# Anatomy of a Minibinder Interface on a Bacterial DUF4303 Domain

The target is a DUF4303 domain-containing protein from Bacteria; DUF marks a domain of unknown function. The binder is a 75-residue minibinder built from helices. All structures and all binding effects described here are computed predictions, and nothing has been measured.

Target sequence: MDMEYSRENIEQLLEGKLQEAVDNFGKKELRIIDVGVFPWHSEISVSFLFSEDSAEEDDIAAWPYFDYSKIFAGDWEQARELAKKMNEMWAINNDPIPFFSDFGSALTSDRISSVIKRFNLAPDFRIQVLNPDDPNSKNFCT

Starting binder sequence: QKRLPDFEDMVEVILEVIEEYSEEVDNYDEEDEEELIDFLVEEAYERLKEKFDGLFHKSKIVQLVKHFLRERKKQ

A model of the two together, with the target as the first chain:
Amino acid sequence: MDMEYSRENIEQLLEGKLQEAVDNFGKKELRIIDVGVFPWHSEISVSFLFSEDSAEEDDIAAWPYFDYSKIFAGDWEQARELAKKMNEMWAINNDPIPFFSDFGSALTSDRISSVIKRFNLAPDFRIQVLNPDDPNSKNFCT
Amino acid sequence: QKRLPDFEDMVEVILEVIEEYSEEVDNYDEEDEEELIDFLVEEAYERLKEKFDGLFHKSKIVQLVKHFLRERKKQ
């Protein structure tokens, strides 16, 4: 069964990966969740910065849990088909913005917010989706 | 004809580039880090473009190069 590119399926994938992370790290004080969206690479990723980490907030590649979804936790096979559909859609008009918006909206939904609340959240906690090609990107979660 | 690269394909190419330029990678000064990253990214991008199909923005390549460069330096 092909996984459709839809808000429902984005939420389902994010819910599963974030719950896995709760199970692994739920007691760590969490400062930032970054969801990387790369339509041109058929790629989505989840990275975490915890309060105990000394890395800079704006240098995600230096985070100890950079790309947790693939580098640390192994794989995210369930996301592969959705990311491929995203790439096919992006290739039609080369406009990546709708995809950043879709993931930003999904991350702020009631469904995903319920999972995020299971972490030990820092007072300054935030979720972000940034345009990776724009060093001054807005946060698509806001 | 050519297939799209997956995550493992990108990592393999990036690690090959880092190893090929290991002298520069192991000896750079902090002030030269951004220039070195730009060079390694361009090398990896050109190899990926030759081996694989699809449109390649550099942004994930940049993240992976930075990550593996800095992981190597921690050793």
């Amino acid at each position: 069964m092909d996984m459709e590119y839809s808000r429902e399926n984005i939420e389902q994938l994010l819910e599963g990966k974030l719950q896995e992370a709760v199970d692994n790290f739920g007691k760590k004080e969490l400062r930032i969740i970054d969801v990387g969206v790369f339509p041109w690479h058929s790629e989505i990723s989840v990275s975490f910065l915890f309060s105990e980490d000394s890395a800079e907030e704006d240098d995600i590649a230096a985070w100890p849990y950079f790309d947790y979804s693939k580098i640390f936790a192994g794989d995210w096979e369930q996301a592969r088909e959705l990311a491929k559909k995203m790439n096919e859609m992006w290739a039609i008009n080369n406009d990546p913005i709708p995809f950043f918006s879709d993931f930003g909206s999904a991350l702020t939904s009631d469904r995903i917010s319920s999972v995020i609340k299971r972490f030990n959240l820092a007072p300054d906690f935030r979720i972000q989706v940034l345009n990776p090609d724009d060093p001054n990107s807005k946060n698509f979660c806001t | 004809q050519k297939r799209l690269p997956d995550f493992e394909d990108m990592v393999e190419v990036i690690l090959e580039v880092i190893e090929e330029y290991s002298e520069e990678v192991d000896n750079y000064d902090e002030e030269d880090e951004e220039e070195l990253i730009d060079f390694l990214v361009e090398e990896a991008y050109e190899r990926l473009k030759e081996k694989f199909d699809g449109l390649f923005h550099k942004s994930k390549i940049v993240q992976l190069v930075k990550h593996f460069l800095r992981e190597r330096k921690k050793q």

The target's site mixes two kinds of surface. Aromatic and nonpolar residues, among them F38, W40, F66, W90, P96 and P132, offer broad faces to pack against. Between them sit acidic residues: E43, D59, D67 and D133. H41 lies near the middle, and K70 adds a positive charge.

The starting binder meets this site with three segments. Its first helix places F7 on K70 and M10 on H41. A loop, L55 to H57, reaches W90, H41, W40 and D133. The third helix, from S59 to R70, covers F38, F66 and A61 and pairs its basic residues with target acids. Each design below changes the incumbent, the best design so far.

## 1. K60R

Binder residue K60, on the third helix, packs on the target's F38, H41 and E43 and forms a salt bridge with D67. The mutation exchanges one basic side chain for another.

The design ranks better than the starting binder and becomes the incumbent. R60 still packs on F38 and H41, but now has salt bridges with both E43 and D67, while the neighboring H57 loses its backbone H-bond to H41. Arginine's larger charged group probably serves two acids more easily than lysine's.

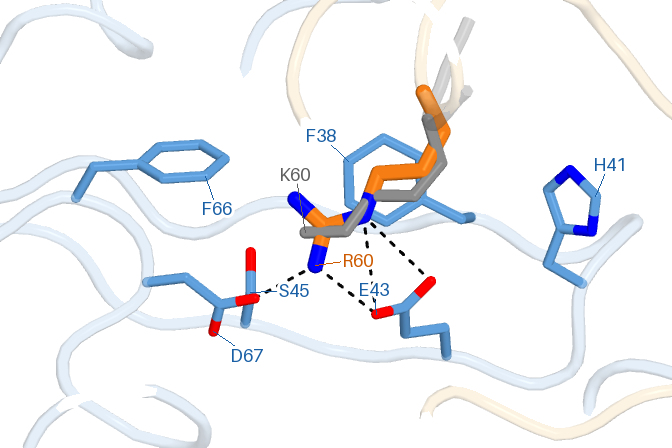
K60R in close-up, with the old side chain in gray, the new one in orange, and target residues F38, H41, E43, S45, F66 and D67 in blue. In every panel, a dashed line is a polar contact in that particular model; only those that persist from model to model count as bonds in the text.

## 2. F56L

F56 sits in the binder's loop and packs on the target's H41. The mutation replaces its aromatic ring with a smaller aliphatic side chain.

It is predicted to be harmless, ranking about level with the incumbent, which stays in place. L56 has no lasting contact with the target. Elsewhere, binder P5 gains a backbone H-bond to H41 and E8 loses a salt bridge with R80. The ring's contact with H41 may simply contribute little.

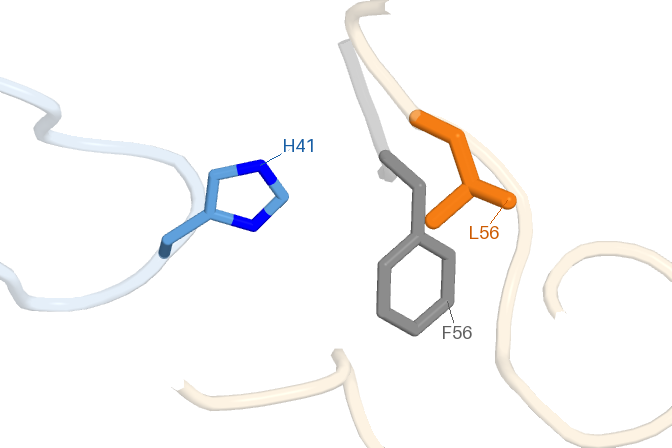
F56L in close-up, with target residue H41.

## 3. S59D

S59 opens the binder's third helix, packing on the target's P132 and H-bonding to D133. The mutation puts a negative charge there.

This design is a poorer predicted binder, so the incumbent is kept. D59 gains packing on F38 and W40 and keeps P132, yet its charge now lies close to that of D133. Repulsion between the two acids likely outweighs the added packing.

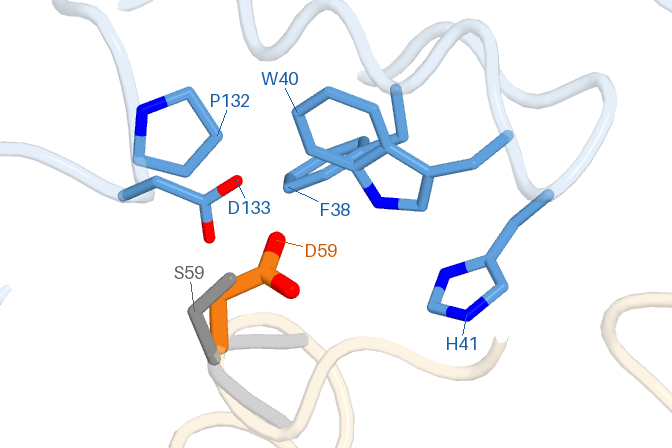
S59D in close-up, with target residues F38, W40, H41, P132 and D133.

## 4. L64F

L64, on the third helix, packs on the target's F66. The mutation trades it for a bulkier aromatic residue.

The design ranks far lower, and the incumbent stands. The model does not settle on a reliable position for F64, so its contacts cannot be read. Phenylalanine's extra size may be hard to accommodate here, but that remains a guess.

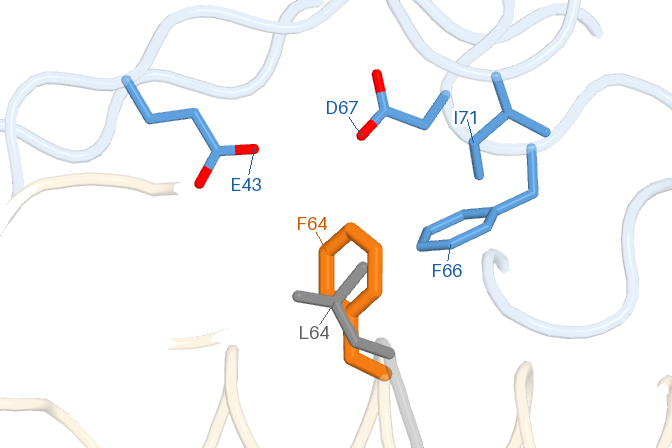
L64F in close-up, with target residues E43, F66, D67 and I71.

## 5. H57R

H57, in the loop, packs on the target's W40 and D133 and H-bonds to D133. The mutation installs a longer side chain with a full positive charge.

The modelled interaction gets much stronger, and this design becomes the incumbent. R57 packs on W40, P96 and D133, forms a salt bridge with D133, and H-bonds to the backbone of N94. Nearby, P5 gains a backbone H-bond to H41, and F56 now packs on W40. Arginine's reach and charge plausibly suit a spot where an acid lies beside an aromatic.

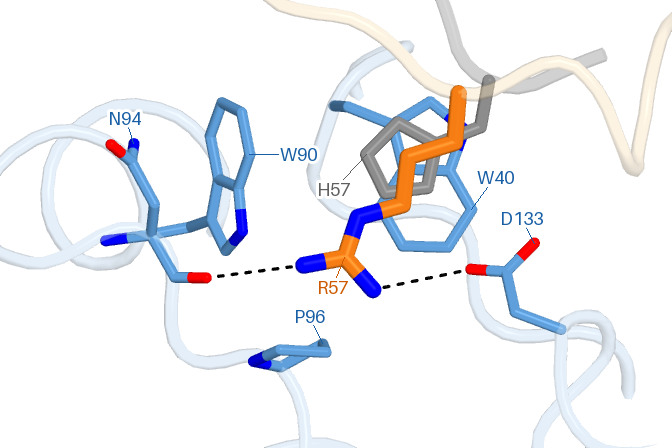
H57R in close-up, with target residues W40, W90, N94, P96 and D133.

## 6. M10Y

M10, on the first helix, packs on the target's H41. The mutation replaces a flexible side chain with a rigid aromatic one.

It is predicted to be harmful, and the incumbent remains. Y10 still packs on H41, and D6 gains a salt bridge with R80. But P5 loses its backbone H-bond to H41, L55 its contact with N94, and F56 its packing on W40. The bulkier ring may disturb these neighbors.

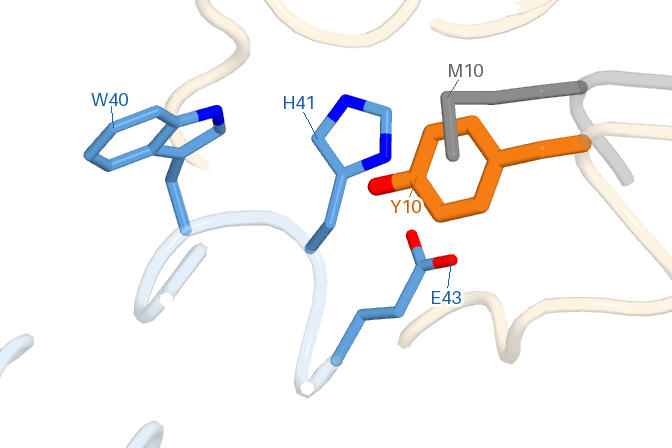
M10Y in close-up, with target residues W40, H41 and E43.

## 7. S59R

Position 59 is tested again. S59 packs on the target's P132 and H-bonds to D133, and the mutation now brings a large, positively charged side chain.

The design ranks far worse, leaving the incumbent unchanged. R59 packs on P132, D133 and P135 and H-bonds to the backbone of D133, but L55 loses N94, F56 loses W40, and R57 loses its H-bond to the backbone of N94. A favorable charge is evidently not enough; the side chain's size probably crowds the loop.

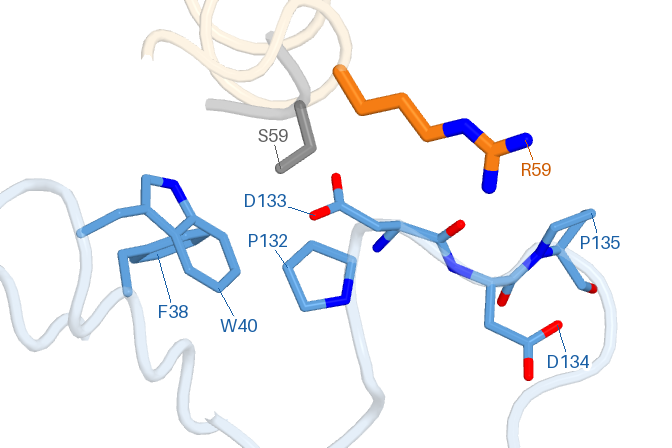
S59R in close-up, with target residues F38, W40, P132, D133, D134 and P135.

## 8. R57N

R57 packs on the target's W40, P96 and D133, H-bonds to the backbone of N94, and forms a salt bridge with D133. The mutation substitutes a short, neutral, polar side chain.

The modelled interaction gets far weaker, and the incumbent holds. N57 keeps W40 and an H-bond to D133, but the salt bridge, the P96 packing and the N94 H-bond are gone, as is L55's contact with N94. Polarity alone apparently cannot replace arginine's charge and length.

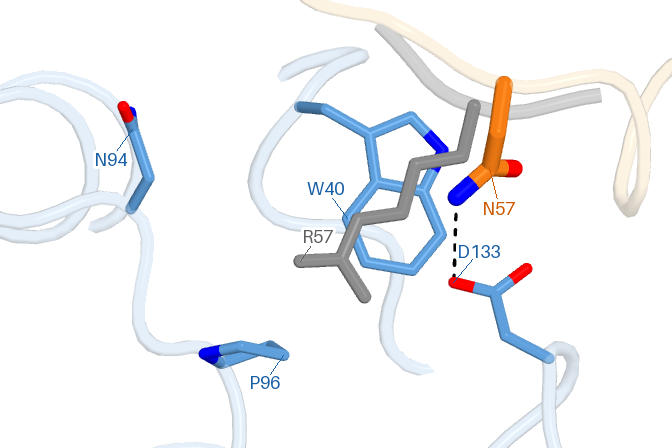
R57N in close-up, with target residues W40, N94, P96 and D133.

## 9. M10Y and R57L

Two mutations come together. M10 packs on the target's H41, while R57 engages W40, P96, N94 and D133. One becomes tyrosine, the other an uncharged leucine.

This pair is a far poorer predicted binder, and the incumbent is retained. Neither new side chain is placed reliably. M10Y alone was already unfavorable, though less severely, so losing the charge opposite D133 may add to the damage; the pair does not prove it.

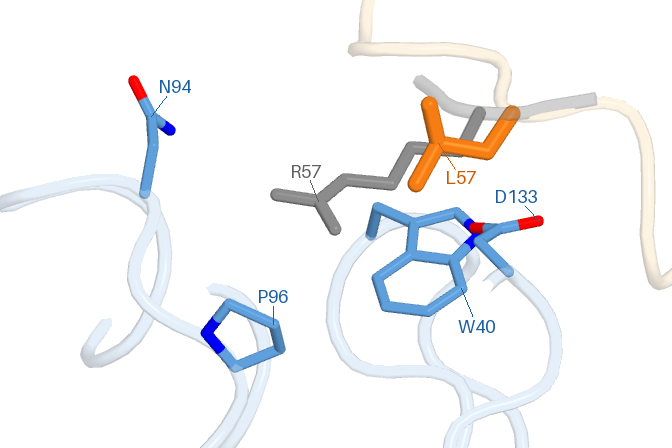
R57L in close-up, with target residues W40, N94, P96 and D133.

## 10. Q1S and F7W

Q1, at the binder's start, has no lasting contact with the target. F7, on the first helix, packs on E43, K70 and I71. The mutations shorten the first and enlarge the aromatic system of the second.

Together they rank higher, and both are carried into the new incumbent. W7 keeps all three packing partners and adds an H-bond to D67. H67 gains an H-bond to the backbone of A61, while L55 loses N94. Tryptophan can both pack and H-bond, which may explain the gain, but the two mutations are not separated.

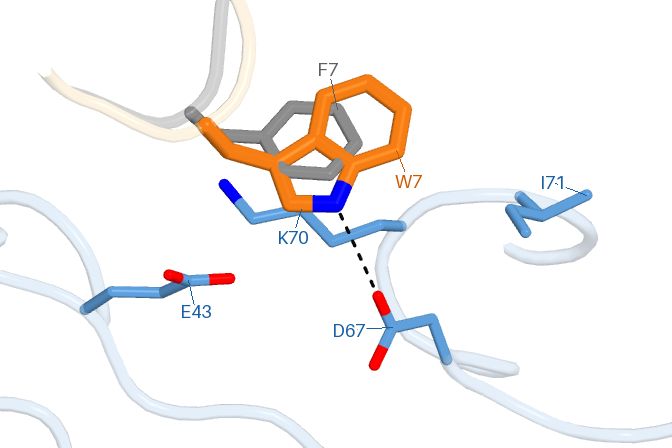
F7W in close-up, with target residues E43, D67, K70 and I71.

## 11. Q63L and K66I

Both residues lie on the third helix: Q63 packs on the target's F66 and K66 on A61. The mutations make both positions purely nonpolar.

The design ranks far lower, so the incumbent stays. Neither new side chain has a trustworthy position, and the contacts do not explain the result. Nor can the harm be assigned to one mutation.

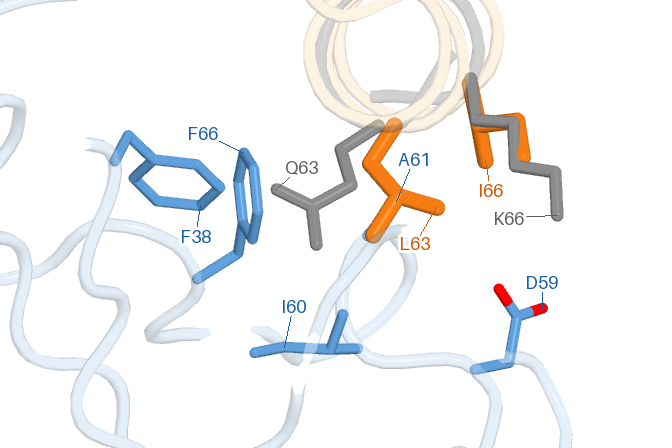
Q63L and K66I laid onto the earlier design's pose, with target residues F38, D59, I60, A61 and F66.

## 12. V62I

V62, on the third helix, has no lasting contact with the target. The mutation adds a little nonpolar bulk.

It ranks about equal to the incumbent, which is kept. I62 does not touch the target either. L4 newly packs on W40 and E8 gains a salt bridge with K70, without a visible benefit. A small change away from the interface would be expected to matter little.

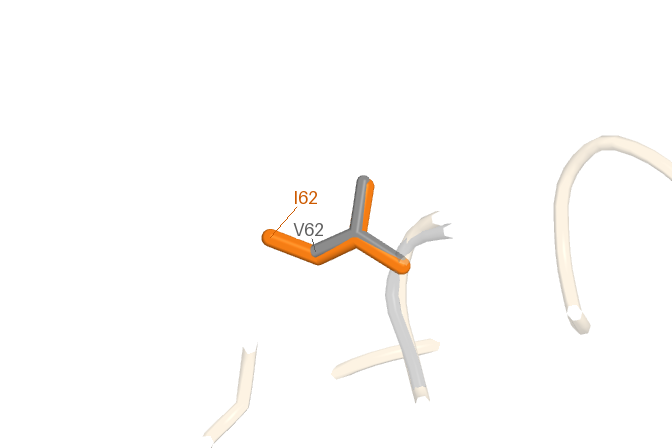
V62I in close-up, with no target residue near enough to be drawn.

## 13. S22A and F56E

S22, on the first helix, has no lasting target contact, while F56 packs on the target's W40 and H41. The mutations remove a hydroxyl and swap an aromatic ring for an acid.

The pair is predicted to be harmless, with no clear change in rank, and the incumbent stays. E56 makes only slight contact with W90. P5 loses its backbone H-bond to H41 and R57 its packing on D133, while L4 gains H41 and H67 gains A61. These shifts may offset one another.

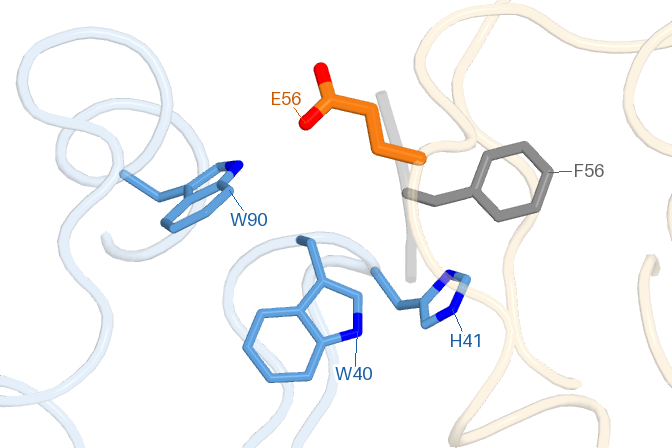
F56E in close-up, with target residues W40, H41 and W90.

## 14. F56L and R57L

Adjacent loop residues change together. F56 packs on the target's W40 and H41; R57 packs on W40 and D133, with a salt bridge to D133 and an H-bond to the backbone of N94. Both become leucine.

The design ranks far worse, and the incumbent remains. L56 only grazes H41, and L57 keeps W40 but none of the polar contacts. P5 also loses its backbone H-bond to H41, though H67 gains A61. Since F56L was neutral by itself in an earlier background, the missing arginine is the likelier cause.

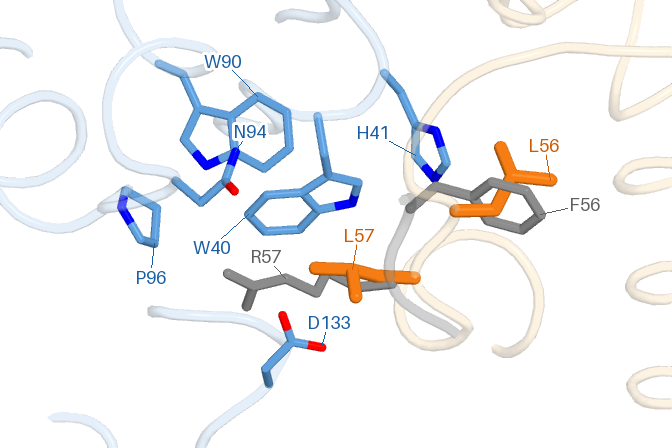
F56L and R57L in close-up, with target residues W40, H41, W90, N94, P96 and D133.

## 15. W7E

W7 packs on the target's E43, K70 and I71 and H-bonds to D67. The mutation replaces it with a smaller, negatively charged residue.

It is predicted to be strongly harmful, and the incumbent is unchanged. E7 still packs on E43 but sits near the like charges of E43 and D67. K66 gains a salt bridge with D59, while H67 loses its H-bond to the backbone of A61. Repulsion and lost aromatic packing probably both count.

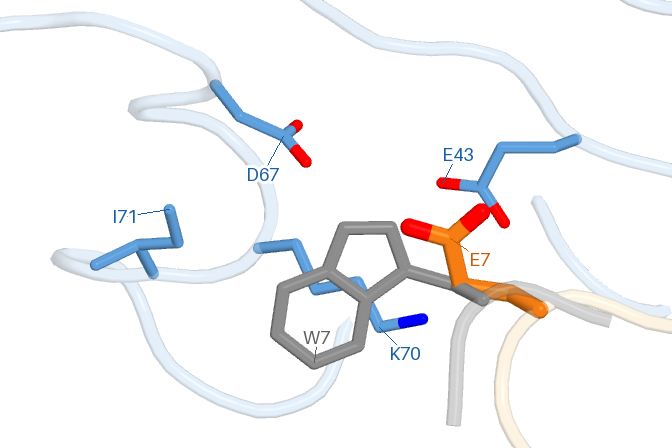
W7E in close-up, with target residues E43, D67, K70 and I71.

## 16. R60E

R60 packs on the target's F38 and H41 and forms salt bridges with E43 and D67. The mutation reverses its charge.

The modelled interaction gets far weaker, so the incumbent keeps its place. E60 has no reliable position, but a negative side chain facing two acids would be expected to repel them.

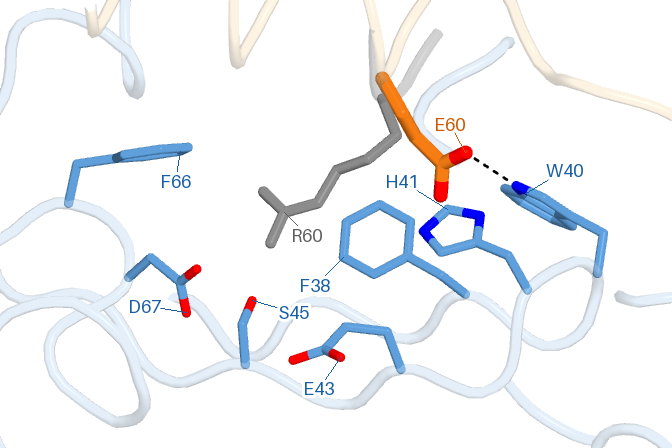
R60E in close-up, with target residues F38, W40, H41, E43, S45, F66 and D67.

## The final design

The last incumbent carries K60R, H57R, Q1S and F7W, and ranks far better than the starting binder. Its predicted interface is confident.

Final binder sequence: SKRLPDWEDMVEVILEVIEEYSEEVDNYDEEDEEELIDFLVEEAYERLKEKFDGLFRKSRIVQLVKHFLRERKKQ

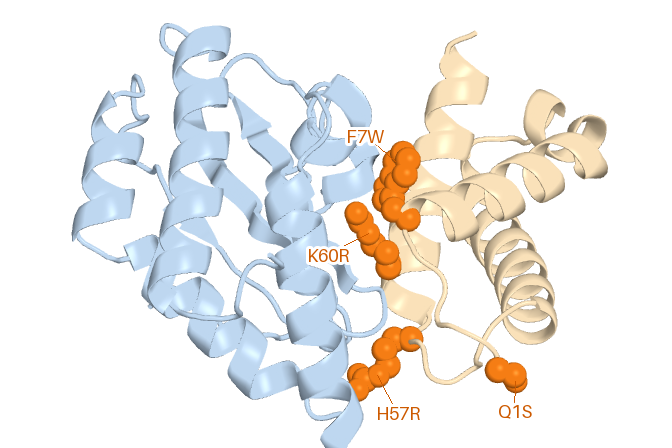
The whole final complex, with the target in pale blue, the binder in pale orange, and the side chains that differ from the start as orange spheres.

## What this target wants from a binder

The predictions favor positive charge facing the target's acids. At binder position 60, arginine ranks above lysine, and glutamate fares very badly opposite E43 and D67. At position 57, arginine ranks far above histidine and asparagine; leucine appears only in losing pairs, so its own cost is likely but not isolated.

Position 7 favors a large aromatic side chain over E43, K70 and I71. Tryptophan looks preferable to phenylalanine, though it arrived with Q1S, and an acid there is to be avoided. Position 59 favors small, polar serine: aspartate adds a like charge beside D133, and arginine seems too large.

Methionine is favored over tyrosine at position 10, and leucine over phenylalanine at 64. Q63 and K66 are best left together as they are, since which one matters is unresolved. Position 56 appears tolerant, as does 62 toward a modest change. For this site, then, the predictions favor well-placed arginines and one broad aromatic, and advise against acids facing acids and bulk where space seems short.